Client: The target is the AiiA_2 protein: MTWEVFALRYGERSGRTRADSFIFDDDHAAPHDIDYFMWLLRRGDETILVDTGYDDAEAARRGRPILLPPQNALAPFGLTPEGIDTLICTHLHYDHAGGLHLFPNARIHLQAAEMAYATGPCMCHDTLRMPFTADHVCEAVRRLYSGQVVFHDGDAQIADGVTVHRIGGHSRGLQAVRVRTEAGWLVLASDATHFYENYLAEKPFPIVADVAEMLDGFGKLRRLASRPELIVPGHDPLVRRLFPRVEGTAEAWRLDRGPTGDLPDHR

The starting nanobody, numbered sequentially, is: EVKLVESGGGLVQPGGSLRLSCAASGSITSMRYMGWYRQTPGKQRDLVADISSSGSTTYGDSVKGRFTISRDNTKNTVYLQMNSLKPEDTAVYYCYGMESITKSYWGQGTQVTVSS

This is the structural model for those sequences.
Amino acid sequence: MTWEVFALRYGERSGRTRADSFIFDDDHAAPHDIDYFMWLLRRGDETILVDTGYDDAEAARRGRPILLPPQNALAPFGLTPEGIDTLICTHLHYDHAGGLHLFPNARIHLQAAEMAYATGPCMCHDTLRMPFTADHVCEAVRRLYSGQVVFHDGDAQIADGVTVHRIGGHSRGLQAVRVRTEAGWLVLASDATHFYENYLAEKPFPIVADVAEMLDGFGKLRRLASRPELIVPGHDPLVRRLFPRVEGTAEAWRLDRGPTGDLPDHR
Amino acid sequence: EVKLVESGGGLVQPGGSLRLSCAASGSITSMRYMGWYRQTPGKQRDLVADISSSGSTTYGDSVKGRFTISRDNTKNTVYLQMNSLKPEDTAVYYCYGMESITKSYWGQGTQVTVSS
Repeated sequence: MTWEVFALRYGERSGRTRADSFIFDDDHAAPHDIDYFMWLLRRGDETILVDTGYDDAEAARRGRPILLPPQNALAPFGLTPEGIDTLICTHLHYDHAGGLHLFPNARIHLQAAEMAYATGPCMCHDTLRMPFTADHVCEAVRRLYSGQVVFHDGDAQIADGVTVHRIGGHSRGLQAVRVRTEAGWLVLASDATHFYENYLAEKPFPIVADVAEMLDGFGKLRRLASRPELIVPGHDPLVRRLFPRVEGTAEAWRLDRGPTGDLPDHR
Repeated sequence: EVKLVESGGGLVQPGGSLRLSCAASGSITSMRYMGWYRQTPGKQRDLVADISSSGSTTYGDSVKGRFTISRDNTKNTVYLQMNSLKPEDTAVYYCYGMESITKSYWGQGTQVTVSS
């Protein structure tokens, strides 16, 4: 039995240019907007949440309003934040782990390498620390001491038809999620590739811990997916054009049947 | 619309070699990736190898070092050289081309059987 997969858009940011999204890009000043997603996996009564967004405190701190709070994102699916039992955290950056405390009953699946990175000496460098928020990292540590964190080392099966894979690059322990769907193996890349253009043009995102590992990660994503169009980037507004919106929702898109829209020619 | 036609499949003994060809009915210059996937009964298609428009290659873990992909844009053809073949390489091999996320092409497939 295959999984349904939904992208849940909780935020957006305009006023960005291509310089914010690609290293070594020729058209630096062109506008380049970003979306913020988390993902919901569903199979019968089984649900798995992937990432948590950021909370109101972080939204205020960074000036990044929340478009859709988690309770409103989950309600059309008959779910509450307290009812989430299984959570995959792709990495500990603020926009993926900033809502961990909103899911108090979840078992959190995390790469050991990500916890080590976020609590280790690399965080002495402002450039590497910038996408983290200490309160979120501390929450992950508190959840570990409450017995709610399951660490993985590279590849692991979370459920039948759901696996996680360390990609690294963007952060040391960033993991992608591989899901068996009607369309084949779909890969939620998260920040292994922020945009379709990052992996299609082999141009890394500028927030990066290891450029070589990120570039190698694009090949890892292609090996994991049944075909390249089943690699879903973490932050690309094109997801909203390529996949059908879930009827009755404002900010959910259905991914498990593959993309059905057209990609713009100029990219 | 581009049509992809595979050739070069067949029966081969373990340790042998085959060369697959994929001929396109039109230009492949605009294809971001060209490649080969394989499928055994009851399983999803898996990447064997692909090659980007810039010449970057990716190989599946089980074939790395034994298989080589190449791309000839002037002949609109993609090749897969398969060396040191093993029984587990037995599958239907499909040529694949990706112009965009929603504009991709598959060949009909060619059977490769590795058996003594």

Where does it sit?

Consultant: Against the target's helical residues Y196, Y199, L200, R222 and R223, and loop residues E202, R227, P228 and E229, using all three CDRs and some framework. Every structure and outcome here is computed, not measured. Each round changes the parent, the best design so far.

Client: Would R32W make a stronger or a weaker candidate?

Consultant: Stronger, the prediction suggests, so it becomes the parent. In CDR1, arginine lies against the target's L200; tryptophan keeps that contact and reaches H266 and R267. Its broad, uncharged ring probably suits the leucine better.

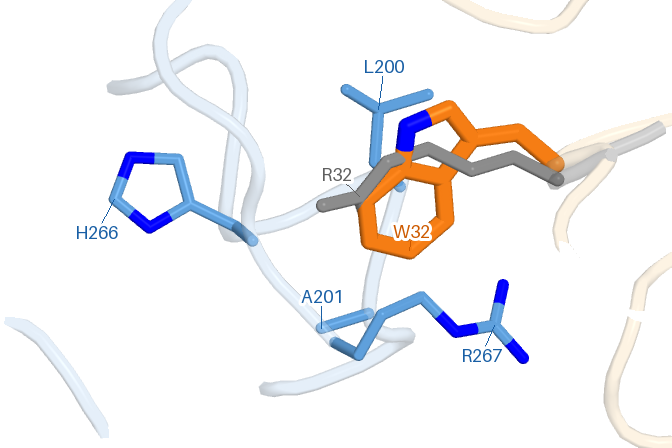
R32W beside target L200, A201, H266 and R267, with the old side chain gray, the new orange and the target blue. Each close-up shows one of several predicted models, with close polar atoms joined by dashes; the text counts only contacts that most of the models share.

Client: What's the effect of W32I+Y33D?

Consultant: Strongly negative in the prediction, with no reliable placement for the binder. The parent's Y33 hydrogen-bonds to the target's R222 and Y199 backbone and touches L200 and P228. Removing both rings and putting a charge by that largely nonpolar patch may be too costly.

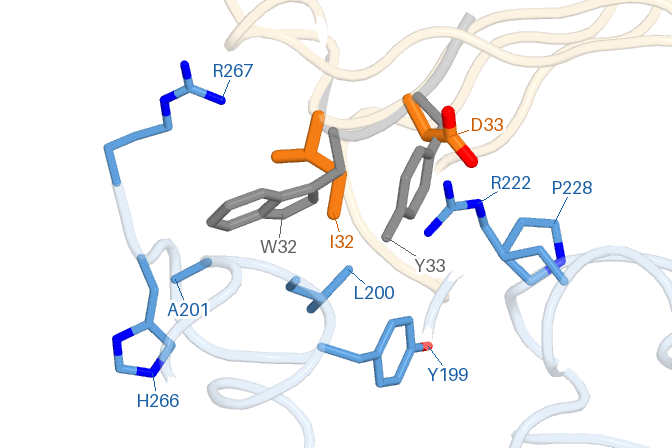
W32I+Y33D overlaid on the parent's pose, near target Y199, L200, R222 and P228.

Client: Does it bind better with S53K+T58N?

Consultant: Yes, predicted binding improves, and both CDR2 changes carry forward. Position 53 loses its hydrogen bond to the target's R267, with no lasting replacement. Position 58 trades a hydrogen bond to R222 for bonds to R223 and the G219 backbone. Asparagine's amide, both donor and acceptor, may suit this spot, but neither change is tested alone.

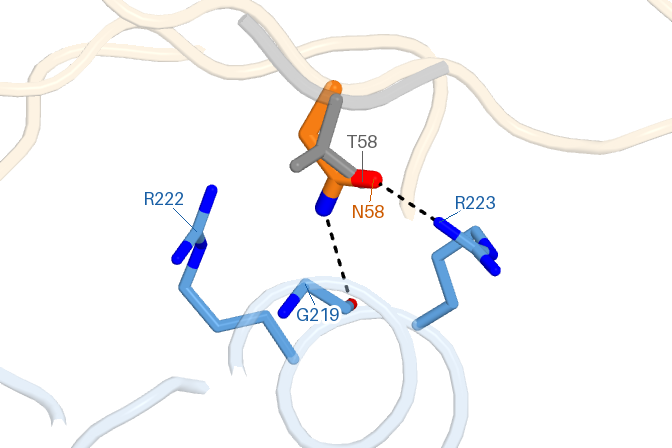
T58N beside target G219, R222 and R223.

Client: Which way does D50E+I101L shift affinity?

Consultant: Sharply downward, by prediction. CDR2 position 50 keeps its salt bridge to the target's R222. In CDR3, leucine retains isoleucine's contacts with Y196, L242 and L263 but loses E229 and P259. Shape may matter at either position.

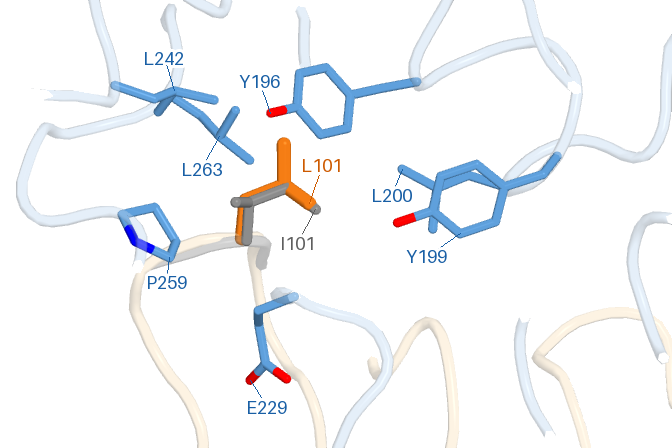
I101L among target Y196, E229, L242, P259 and L263.

Client: Is S52T+S104P a stronger or weaker candidate?

Consultant: Much weaker, as modelled. In CDR2, threonine rests against the target's E202, which serine only grazes. In CDR3, proline loses serine's hydrogen bond to E229. Proline has no donor and constrains the backbone, making it the likelier cause.

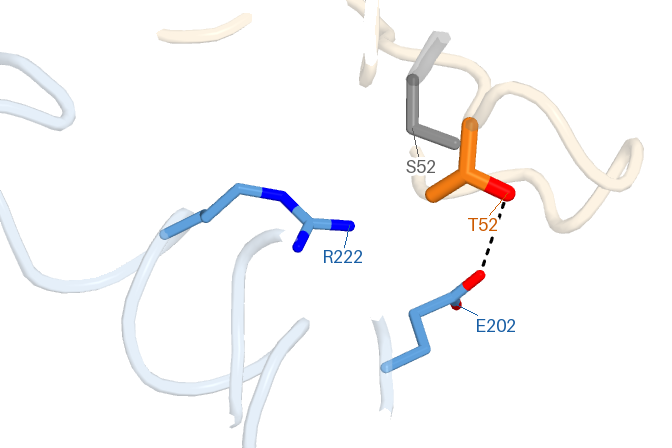
S52T beside target E202 and R222.

Client: The effect of Y96L?

Consultant: Negative, computationally. This CDR3 tyrosine lies against the target's R227 and P228 and hydrogen-bonds to E229. Leucine keeps only P228, presumably lacking the reach and the hydroxyl for the rest.

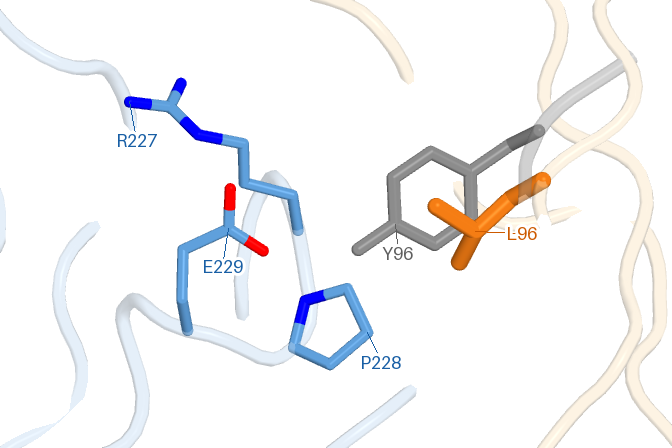
Y96L beside target R227, P228 and E229.

Client: Does Y33F+S56T bind better?

Consultant: Yes, it is expected to, and it becomes the parent. Phenylalanine gives up tyrosine's hydrogen bonds but nestles among the target's Y199, L200, R222 and P228. In CDR2, threonine preserves serine's hydrogen bond to E202. The ring seems to matter more than its hydroxyl at 33, though either change could supply the gain.

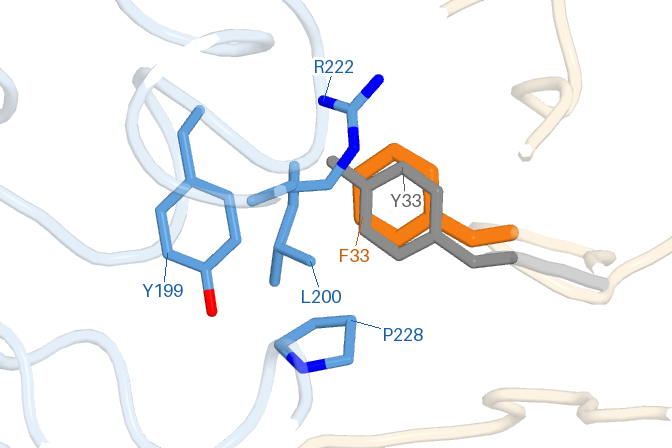
Y33F among target Y199, L200, R222 and P228.

Client: Predict the direction for F33L+T56S.

Consultant: Downward; affinity likely drops. Serine still bonds to the target's E202, while leucine keeps R222 and P228 but loses Y199 and L200. It probably fills that space less well than a ring.

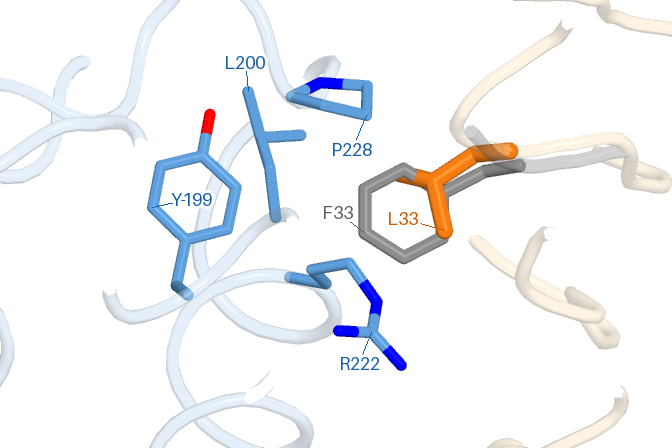
F33L among target Y199, L200, R222 and P228.

Client: Would N58E be stronger or weaker?

Consultant: Far weaker, the prediction says. Glutamate forms a salt bridge with the target's R223 but loses asparagine's hydrogen bond to the G219 backbone. A carboxylate cannot donate to a backbone carbonyl, which may explain why matching the charge falls short.

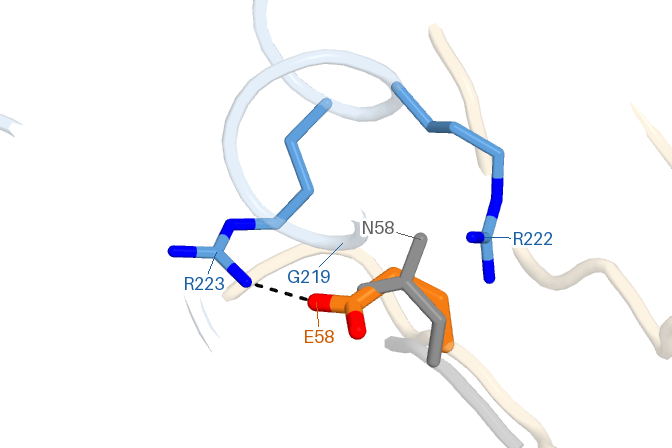
N58E beside target G219, R222 and R223.

Client: What's the effect of F33V+T56V?

Consultant: Negative, as computed. Of phenylalanine's partners, V33 retains only the target's R222. V56 still touches E202 but has no hydroxyl to bond with it. Either loss could contribute.

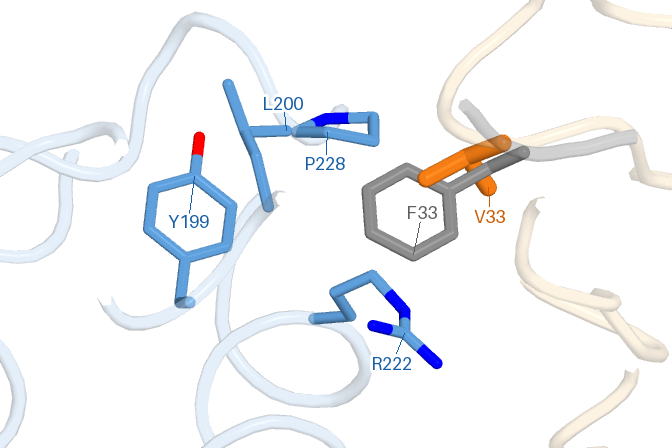
F33V near target Y199, L200, R222 and P228.

Client: Does it bind better with F33Y+I101S?

Consultant: No, predicted binding is far worse. Tyrosine hydrogen-bonds to the target's E202, R222 and Y199 backbone, while the binder's S54, T56 and Y96 lose their hydrogen bonds. S101 keeps Y196 but loses L242, P259 and L263. Since earlier parents carry Y33, I suspect the small, polar serine in that hydrophobic patch.

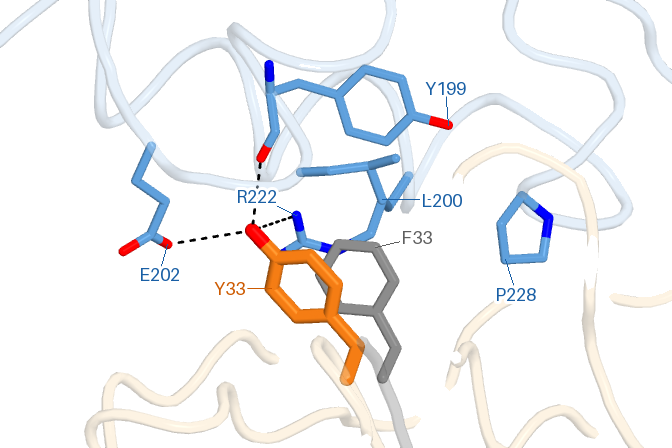
F33Y among target Y199, L200, E202, R222 and P228.

Client: Which direction does D50E alone shift affinity?

Consultant: Steeply downward, in the prediction. The salt bridge to the target's R222 survives, and the binder's T102 even gains a hydrogen bond to the G261 backbone, so the contacts don't explain it. Perhaps the extra methylene fits poorly. This change could also account for the drop with D50E+I101L, leaving I101L unresolved.

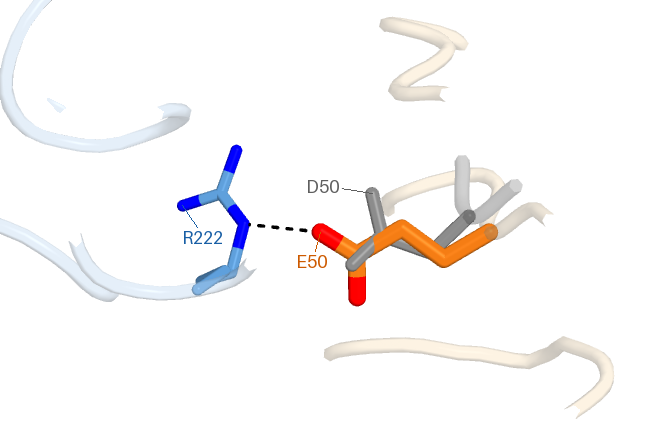
D50E beside target R222.

Client: Is W32Y+F33I stronger or weaker?

Consultant: Weaker, by prediction. In this parent W32 touches the target's L200 and A201; tyrosine keeps only L200. Isoleucine at 33 loses Y199 and L200. Both smaller side chains seem to cover less of that helix.

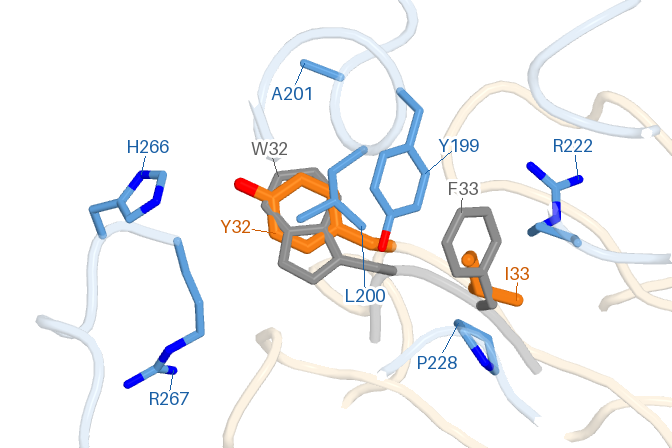
W32Y+F33I near target Y199, L200, A201, R222 and P228.

Client: And the effect of D50T+Y96E?

Consultant: Strongly negative, as modelled, and the binder's position becomes uncertain. Threonine cannot form aspartate's salt bridge to the target's R222, and glutamate replaces a hydrogen-bond donor to E229 with a like charge. Either might unsettle the interface.

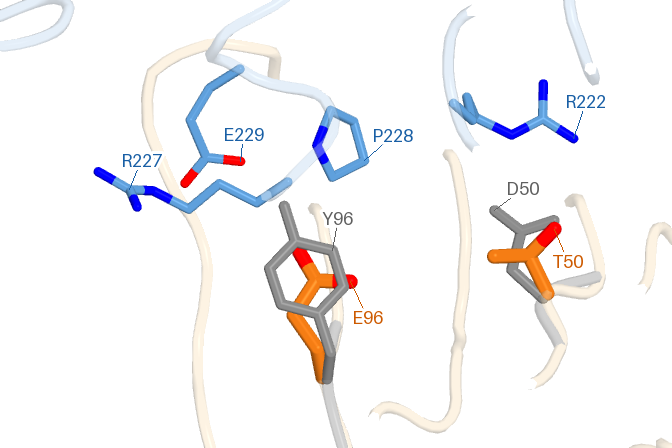
D50T+Y96E overlaid on the parent's pose, near target R222, R227, P228 and E229.

Client: Does W32Y+F33L bind better?

Consultant: No, it is predicted to bind worse. Y32 touches the target's L200 and H266 but not A201, and L33 again misses Y199 and L200. Every aliphatic replacement at 33 loses those two, although each comes with a second change.

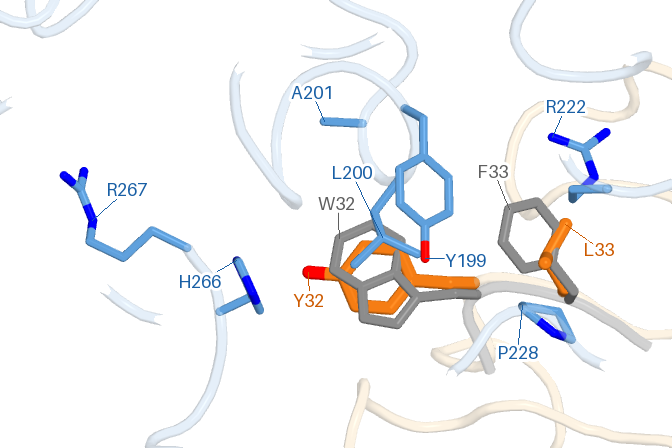
W32Y+F33L near target Y199, L200, A201, R222, P228 and H266.

Client: Which design is best overall?

Consultant: The one carrying R32W+Y33F+S53K+S56T+T58N, predicted to bind far better than the start, with a confidently modelled interface: EVKLVESGGGLVQPGGSLRLSCAASGSITSMWFMGWYRQTPGKQRDLVADISKSGTTNYGDSVKGRFTISRDNTKNTVYLQMNSLKPEDTAVYYCYGMESITKSYWGQGTQVTVSS

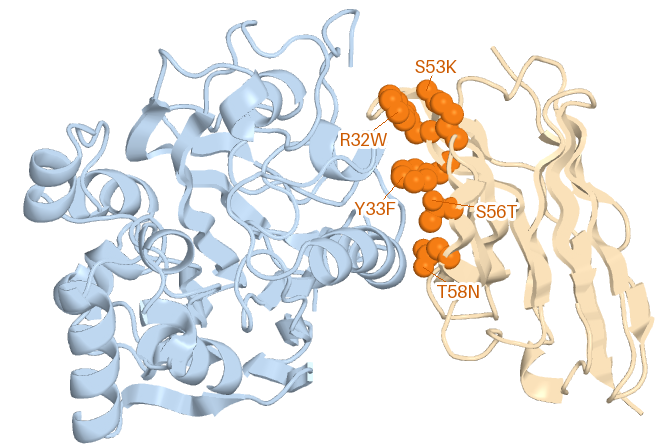
The final complex, target pale blue and binder pale orange, with side chains that differ from the start as orange spheres.

Client: So what does this target want from a binder?

Consultant: The predictions favor aromatic rings in CDR1: tryptophan at 32 on the target's L200, and phenylalanine at 33 among Y199, L200, R222 and P228. In CDR2 they favor aspartate at 50 for R222, a hydroxyl at 56 for E202, and asparagine at 58 for G219 and R223. In CDR3 they favor Y96 and S104 as donors to the target's E229, and hydrophobic I101 against Y196, L242, P259 and L263.

Single changes argue against glutamate at 50 or 58, despite the nearby arginines, and against leucine at 96. Paired changes suggest, less firmly, avoiding loss of the ring at 33, serine at 101 and proline at 104.